# Reading substitutions in a minibinder for a TetR family regulator

The starting design is a helical minibinder of 73 residues, modelled with its first two helices against a TetR family transcriptional regulator from Actinomycetes.

Starting design: SFVEEAAAVLVRIIDYSFESGNPRPISTGTKLVRKANEAHAAGNEGEAQYYLSELRKTERIAERQAREAAARQ

Target: MGCPPVPDRIASGVVFTTPPSLPRGRHELARDQVVAAQREKMLIAATELLAGAGYRGFGVREICARAAVSRAAFYDNFADKDACIHTAYDRFIEVLMSRLAAGAVSIDGFVTTYLQVLDSDRVAARAFQVEMDALGRPARRRRRAAIERLAALIAGLRDAPGVPLNAHIGAIYALRQITSDALDAGGTPDLTALAPELTPWLTRMLKE

Predicted structure:
């Protein structure tokens, strides 16, 4: 007999920020804040459910229940479960790109920052590095587009004109897959501990 | 923070450049982010703000190019 595991909560605030409680009913400004808070709660809920229950383990009903929002609020924001998950994924990629853009001028900086972001928000990391493939071809296309954008960023910041863009794409795929396997293995792996073995290899791969 | 602000602008430049198919704003933007962050780290805040301003101009160019490309579809 198996009891389904309760999905872990996002605690870190790195990718998503838990919205504050809002004052009831005072002003039009409070209304915009309620809509923004509901949207953020739905993104958080979908990420937690994807990480903990897998893609086929939840639907819009479960997102709404976990986020404490109505179905009407959900459909005001998203066409379906997949749209919600894709929006949450885009947020994860935006945070990753921003962190890399802020400091990744070297392969060591790139690897360290990538691993630190994932280690800082393990629920989001599991959702988007492991579980999202179950959404199928649209999710794979979105991941490829994200990897191309990450590659363009790193290639530009490194100013390494003799290294093809596809080499950077390959490096990001390798790093993604290695971290995906580590997360999928279970437990609580220290992802930053992968850096000493990955950095020398990726540095050689991206040498001019 | 300053570094986070500059990074966010560059990320939007990259997205616009992918929408337009024109990679030139990425090349300009990455150089400007490096200069802005170097000036900021050195405490040269006037120079840092100058490069951030140039970065935002690059963002507007990339955005216009993306809108023009979308209008052709």
């Amino acid at each position: 007999m198996g009891c389904p595991p309760v999905p872990d909560r996002i605690a870190s605030g790195v990718v998503f920020t838990t919205p504050p409680s809002l004052p009831r009913g005072r002003h039009e400004l409070a209304r915009d804040q309620v809509v923004a808070a509901q949207r953020e709660k739905m993104l958080i809920a979908a990420t937690e459910l994807l990480a903990g229950a897998g893609y086929r383990g939840f639907g819009v009903r479960e997102i709404c229940a976990r986020a404490a929002v109505s179905r009407a609020a959900f459909y005001d924001n998203f066409a379906d479960k997949d749209a919600c998950i894709h929006t949450a994924y885009d947020r994860f990629i935006e945070v990753l790109m921003s962190r890399l853009a802020a400091g990744a001028v070297s392969i060591d900086g790139f690897v360290t920052t990538y691993l630190q972001v994932l280690d800082s928000d393990r629920v989001a990391a599991r959702a988007f590095q492991v579980e999202m493939d179950a959404l199928g071809r649209p999710a794979r296309r979105r991941r490829r587009a994200a990897i191309e954008r990450l590659a363009a960023l790193i290639a530009g910041l490194r100013d390494a004109p003799g290294v093809p863009l596809n080499a950077h794409i390959g490096a990001i795929y390798a790093l993604r897959q290695i971290t995906s396997d580590a997360l999928d293995a279970g437990g609580t792996p220290d992802l930053t501990a992968l850096a000493p073995e990955l950095t020398p290899w990726l540095t050689r791969m991206l040498k001019e | 923070s300053f570094v986070e602000e500059a990074a966010a602008v560059l990320v939007r430049i990259i997205d616009y450049s992918f929408e337009s198919g024109n990679p030139r704003p990425i090349s300009t933007g990455t150089k400007l982010v490096r200069k802005a962050n170097e000036a900021h780290a050195a405490g040269n805040e006037g120079e840092a703000q100058y490069y951030l301003s140039e970065l935002r101009k690059t963002e507007r160019i990339a955005e216009r190019q993306a809108r023009e490309a979308a209008a052709r579809q």

Along binder helix 1, Val3 meets target Ala102, and Ala7 meets target Ser98, Ala101 and Ala102. Binder Leu10, Val11 and Ile14 cover a patch around target Met97 and Leu153. Binder Asp15 forms a salt bridge with target Arg149, while binder Phe18 rests on target Glu148, Arg149 and Ala152. From helix 2, Thr30 lies against target Gly156 and Leu157, whose backbone accepts a hydrogen bond from binder Arg34.

All structures and effects on binding are computed, not measured. Each mutant is built from and compared with the reference, the best design so far.

## A7E and T30N

Problem: What do two polar substitutions, A7E and T30N, do?

Solution: They are predicted to impair binding greatly, and no reliable pose emerges. Glutamate may crowd the space binder Ala7 fills beside target Ala101, and asparagine may suit target Leu157 less well than threonine does.

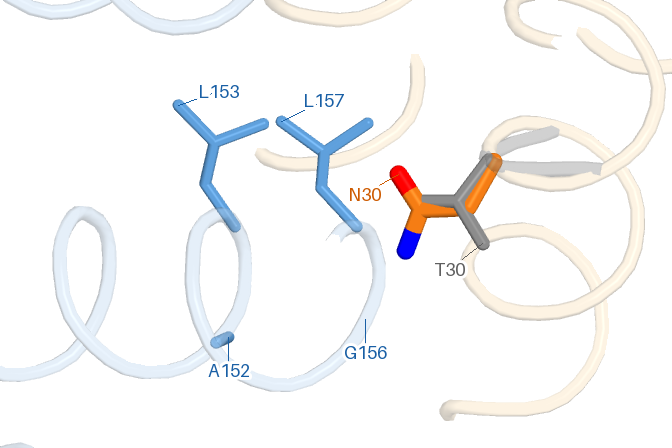
T30N, overlaid on the reference pose, with the old side chain gray, the new one orange, and target Ala152, Leu153, Gly156 and Leu157 blue. Only one of the repeated predictions is pictured each time, with dashes for its possible hydrogen bonds; the text goes by what most predictions agree on, which may be fewer bonds.

## A7L and F18R

Problem: How does the binder fare with A7L and F18R?

Solution: This pair is predicted to impair binding. The mutant's placement is uncertain, but leucine may be too large for binder Ala7's niche, and arginine could repel target Arg149, which phenylalanine covered.

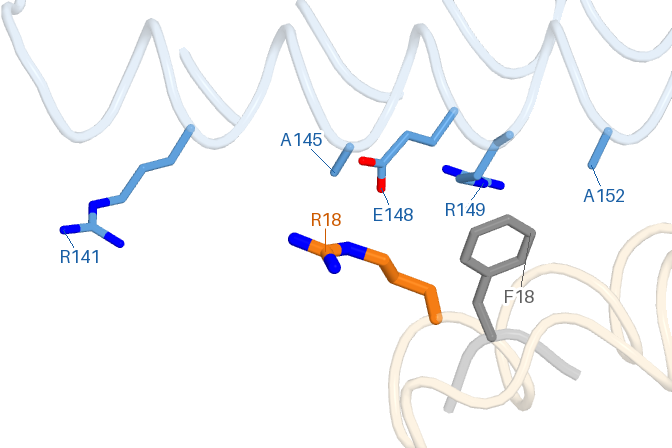
F18R with target Arg141, Ala145, Glu148, Arg149 and Ala152.

## L10W and T30Y

Problem: What follows from adding aromatic rings through L10W and T30Y?

Solution: Binding is predicted to be impaired. Binder Leu10 and Thr30 lie against target Leu153 and Gly156 respectively, where large rings may not fit, though no dependable structure confirms this.

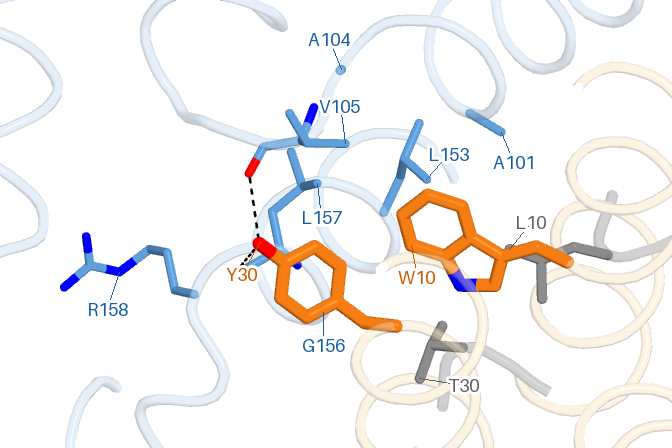
T30Y and L10W with target Ala101, Ala104, Val105, Leu153, Gly156, Leu157 and Arg158.

## A8P and I14R

Problem: How do A8P and I14R, both in helix 1, affect binding?

Solution: A large impairment is predicted, with the pose unresolved. Binder Ala8 has no lasting target contact, but proline can disrupt a helix. Arginine also brings charge to where isoleucine met target Met97 and Leu153. Either could be responsible.

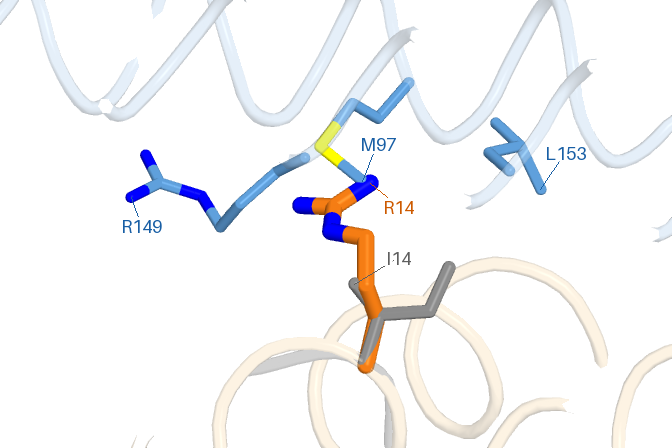
I14R, overlaid on the reference pose, with target Met97, Arg149 and Leu153.

## F18D and T30I

Problem: What happens when F18D accompanies T30I?

Solution: Together they are predicted to impair binding severely, and the mutant cannot be placed with confidence. Aspartate probably gives up the ring's packing while bringing like charge toward target Glu148. Isoleucine's share, beside target Gly156, cannot be separated.

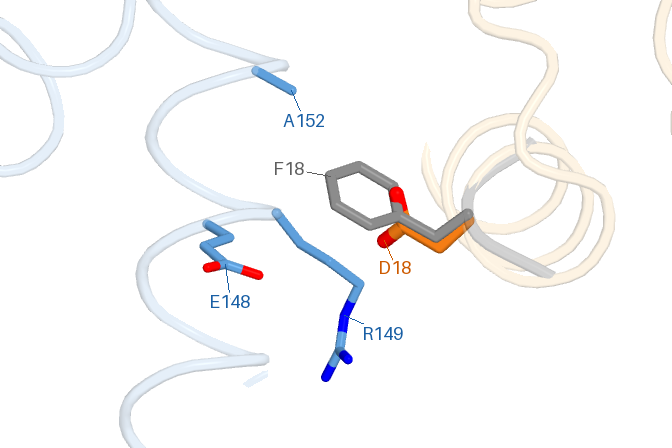
F18D, overlaid on the reference pose, with target Glu148, Arg149 and Ala152.

## P23L

Problem: What does P23L, in helix 2, do to binding?

Solution: It is predicted to leave binding about the same, so it is not kept. Binder Pro23 has no steady partner, and leucine only grazes target Leu165. Binder Ile26 settles against target Ala152, to no evident benefit.

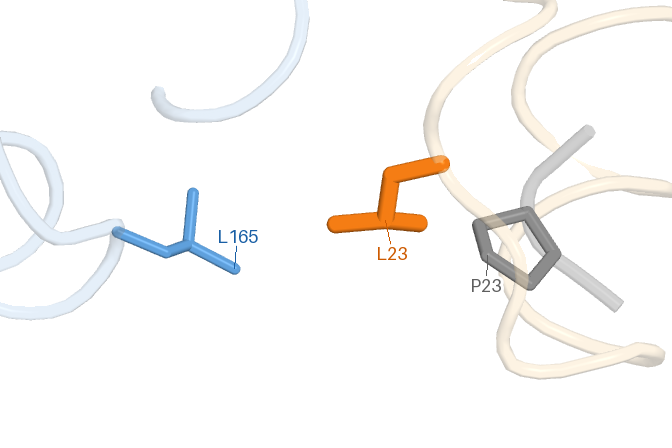
P23L with target Leu165.

## L10E and I14V

Problem: What is the effect of pairing L10E with I14V?

Solution: The pair is predicted to impair binding greatly. Both original residues touch target Leu153. Burying glutamate there seems costlier than shortening isoleucine, but the mutant has no trustworthy pose and isolates neither substitution.

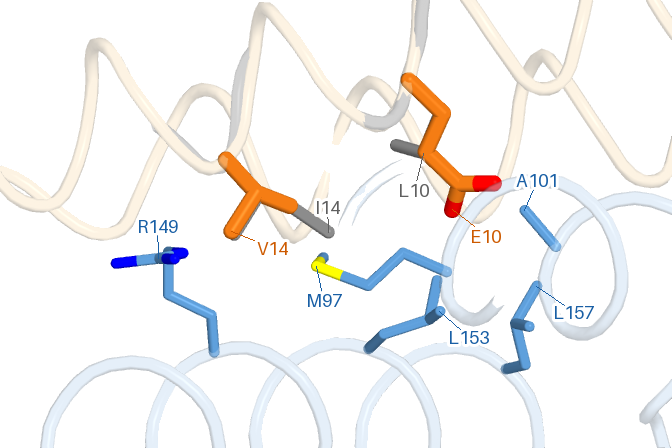
I14V and L10E, overlaid on the reference pose, with target Met97, Ala101, Arg149, Leu153 and Leu157.

## A7T and I14F

Problem: How does a mutant carrying A7T and I14F compare?

Solution: Its binding is predicted to be heavily impaired. Both side chains grow, one facing target Ala101 and the other target Met97. Crowding is plausible, although the new contacts are unknown.

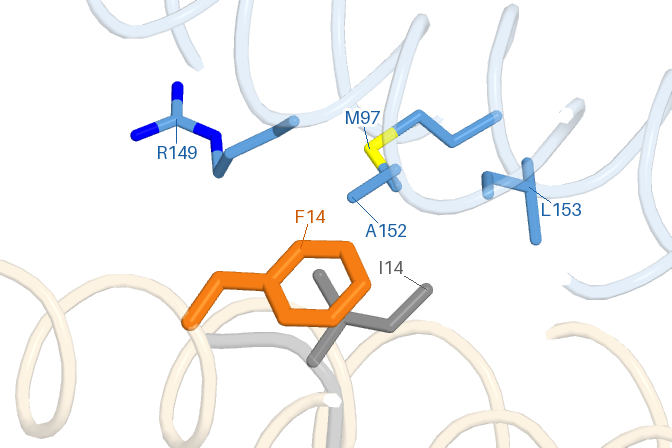
I14F with target Met97, Arg149, Ala152 and Leu153.

## A7P and F18Y

Problem: What comes of A7P with F18Y?

Solution: These substitutions are predicted to impair binding, leaving the arrangement in doubt. Proline may distort helix 1 where it meets target Ser98, while tyrosine adds a hydroxyl to the ring that rested on target Ala152.

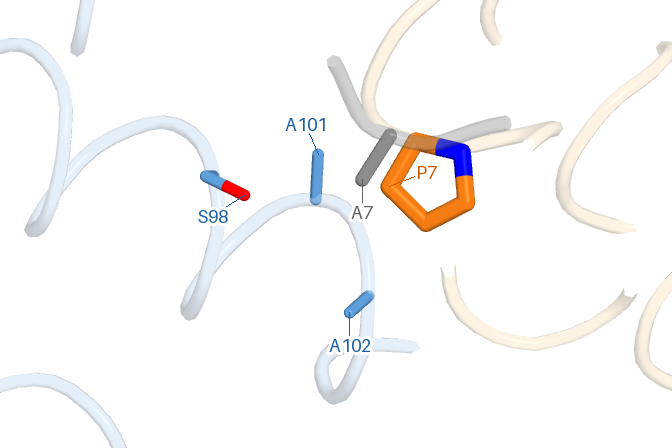
A7P with target Ser98, Ala101 and Ala102.

## T30L

Problem: What does T30L do by itself?

Solution: It is predicted to impair binding, and no clear pose results. Target Gly156 has no side chain, which lets a helix approach closely. Compact threonine probably fits that gap better than leucine.

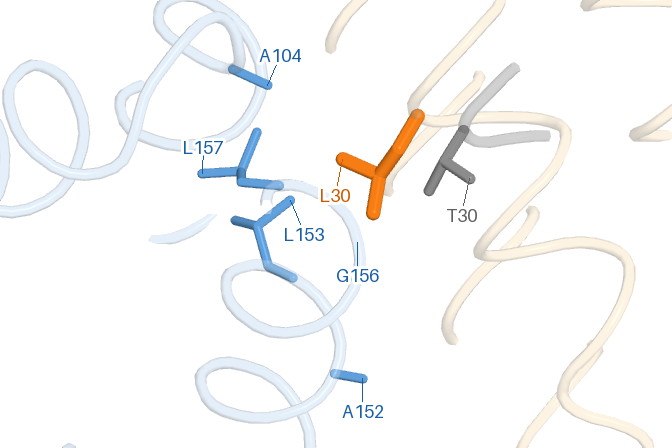
T30L with target Ala104, Ala152, Leu153, Gly156 and Leu157.

## I14V and I26V

Problem: What if two isoleucines are shortened, through I14V and I26V?

Solution: This is predicted to improve binding, and the mutant becomes the reference. Binder Val14 keeps target Met97 and Arg149 but eases off Leu153. Binder Val26 brushes target Leu153 and Gly156 as well as Ala152. However, binder Arg34 loses its hydrogen bond and binder Asp15 nears the like charge of target Glu94, so the contacts do not readily explain the gain. Valine's acceptance here suggests that L10E drove the earlier loss.

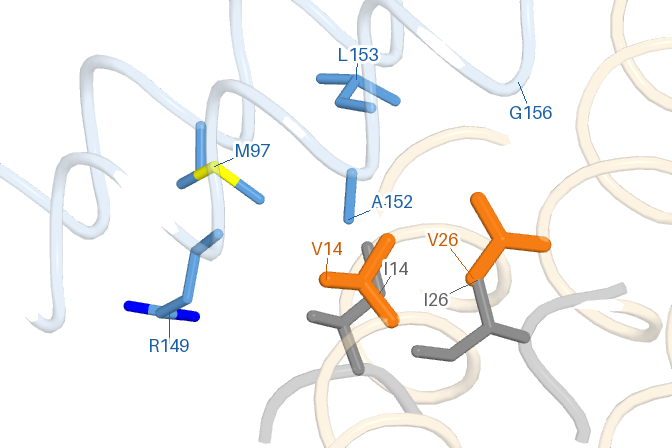
I14V and I26V with target Met97, Arg149, Ala152, Leu153 and Gly156.

## F18L

Problem: How does F18L, an aromatic to aliphatic exchange, turn out?

Solution: It is predicted to improve binding greatly and is carried forward. Leucine covers the same target Glu148, Arg149 and Ala152 as phenylalanine. Binder Val26 now rests on target Gly156, and binder Asp15 is clear of target Glu94. The smaller side chain may let both helices seat better.

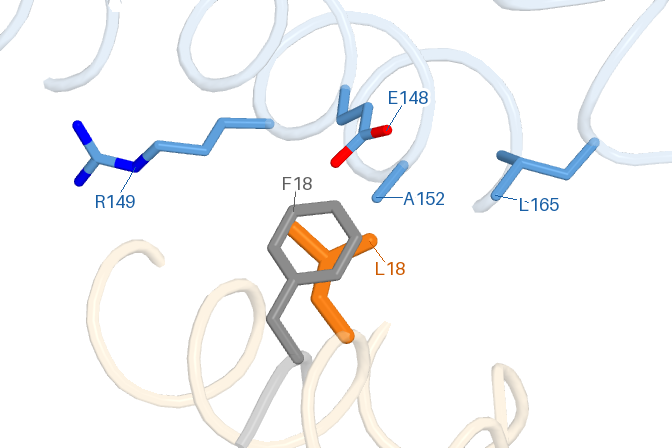
F18L with target Glu148, Arg149, Ala152 and Leu165.

## L10F and V14S

Problem: What do L10F and V14S do to this reference?

Solution: They are predicted to impair binding sharply. Binder Phe10 keeps target Leu153 but trades Ala101 for Leu157. Binder Ser14 hydrogen bonds to the target Leu153 backbone but leaves Met97 and Arg149. Binder Arg34 also loses the reference's packing with target Val105, and binder Asn37 its hydrogen bond to the target Ala102 backbone. The new contacts apparently cannot repay these losses.

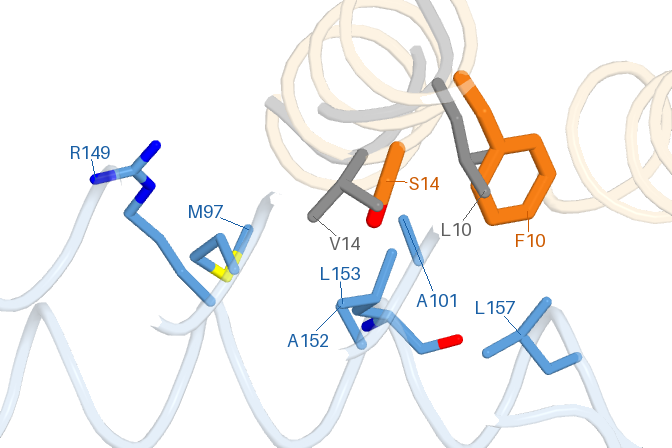
V14S and L10F with target Met97, Ala101, Arg149, Ala152, Leu153 and Leu157.

## V26M and S27K

Problem: What results from longer side chains on helix 2, V26M and S27K?

Solution: A large impairment of binding is predicted. Both positions previously bordered target Gly156. Now methionine meets target Ala152 and lysine hydrogen bonds to the target Ala155 backbone. Binder Val14 loses target Met97 and Arg149, suggesting that the added length displaces helix 1.

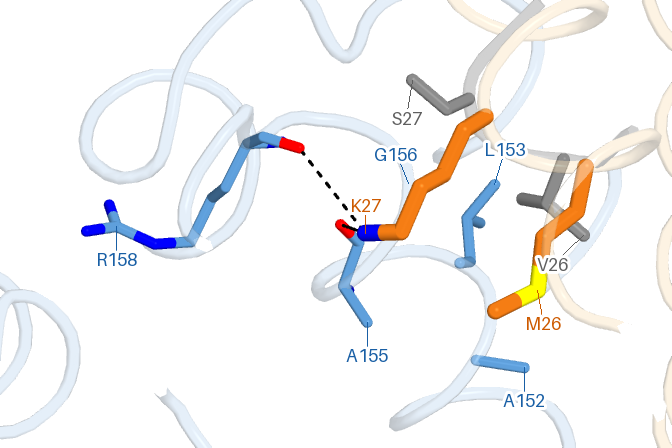
V26M and S27K with target Ala152, Leu153, Ala155, Gly156 and Arg158.

## D15N and V26E

Problem: What happens when D15N and V26E relocate a negative charge?

Solution: The move is predicted to impair binding greatly. The salt bridge to target Arg149 becomes a hydrogen bond, and binder Glu26 leaves target Gly156. Binder Arg24, Pro25 and Arg34 gain contacts, but binder Val14 loses target Met97 and Arg149, and binder Asn37 loses its hydrogen bond. The whole interface seems to shift.

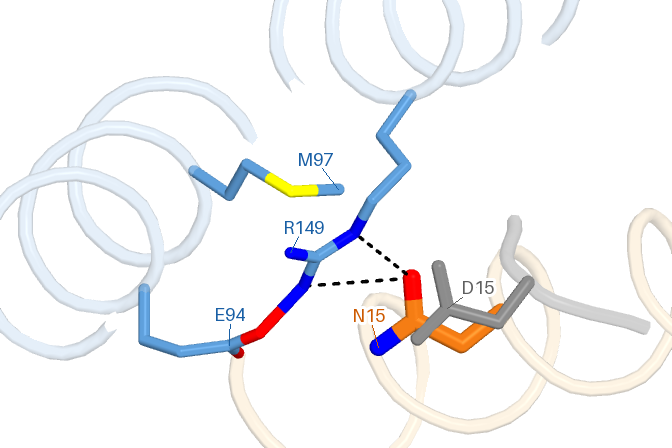
D15N with target Glu94, Met97 and Arg149.

## L18F and E59L

Problem: How does L18F fare alongside E59L in helix 3?

Solution: The combination is predicted to impair binding strongly. Phenylalanine keeps target Glu148 but loses Arg149 and Ala152, while binder position 59 has no steady contact either way. Given the result for F18L alone, the returning ring is the likelier cause.

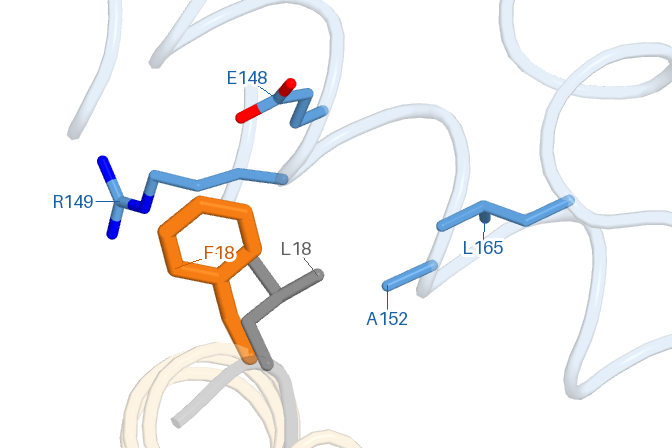
L18F with target Glu148, Arg149, Ala152 and Leu165.

## What the predictions favor

The best design carries I14V, F18L and I26V, and is predicted to bind far better than the start.

Final design: SFVEEAAAVLVRIVDYSLESGNPRPVSTGTKLVRKANEAHAAGNEGEAQYYLSELRKTERIAERQAREAAARQ

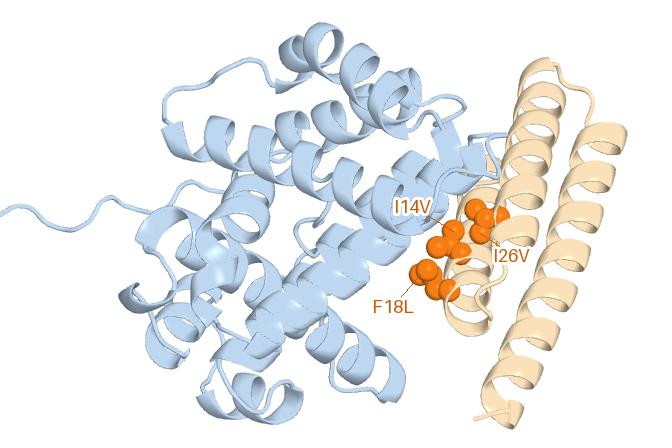
The final complex, with the target pale blue, the binder pale orange and the side chains that differ from the start as orange spheres.

The predictions favor modest nonpolar side chains along binder helix 1: tiny Ala7 against target Ser98, Ala101 and Ala102, then Leu10, Val11 and Val14 over the target's Met97 and Leu153 patch. Leucine in place of phenylalanine at binder position 18 is the clearest single gain. Binder Asp15 complements target Arg149, though its contribution is never isolated.

On helix 2, they favor compact Val26 and Thr30 over target Gly156, with binder Arg34 and Asn37 reaching target Val105 and the Ala102 backbone. They disfavor extra bulk at these close contacts, charged or polar replacements for the nonpolar residues, and proline within helix 1, although most of those warnings rest on paired substitutions.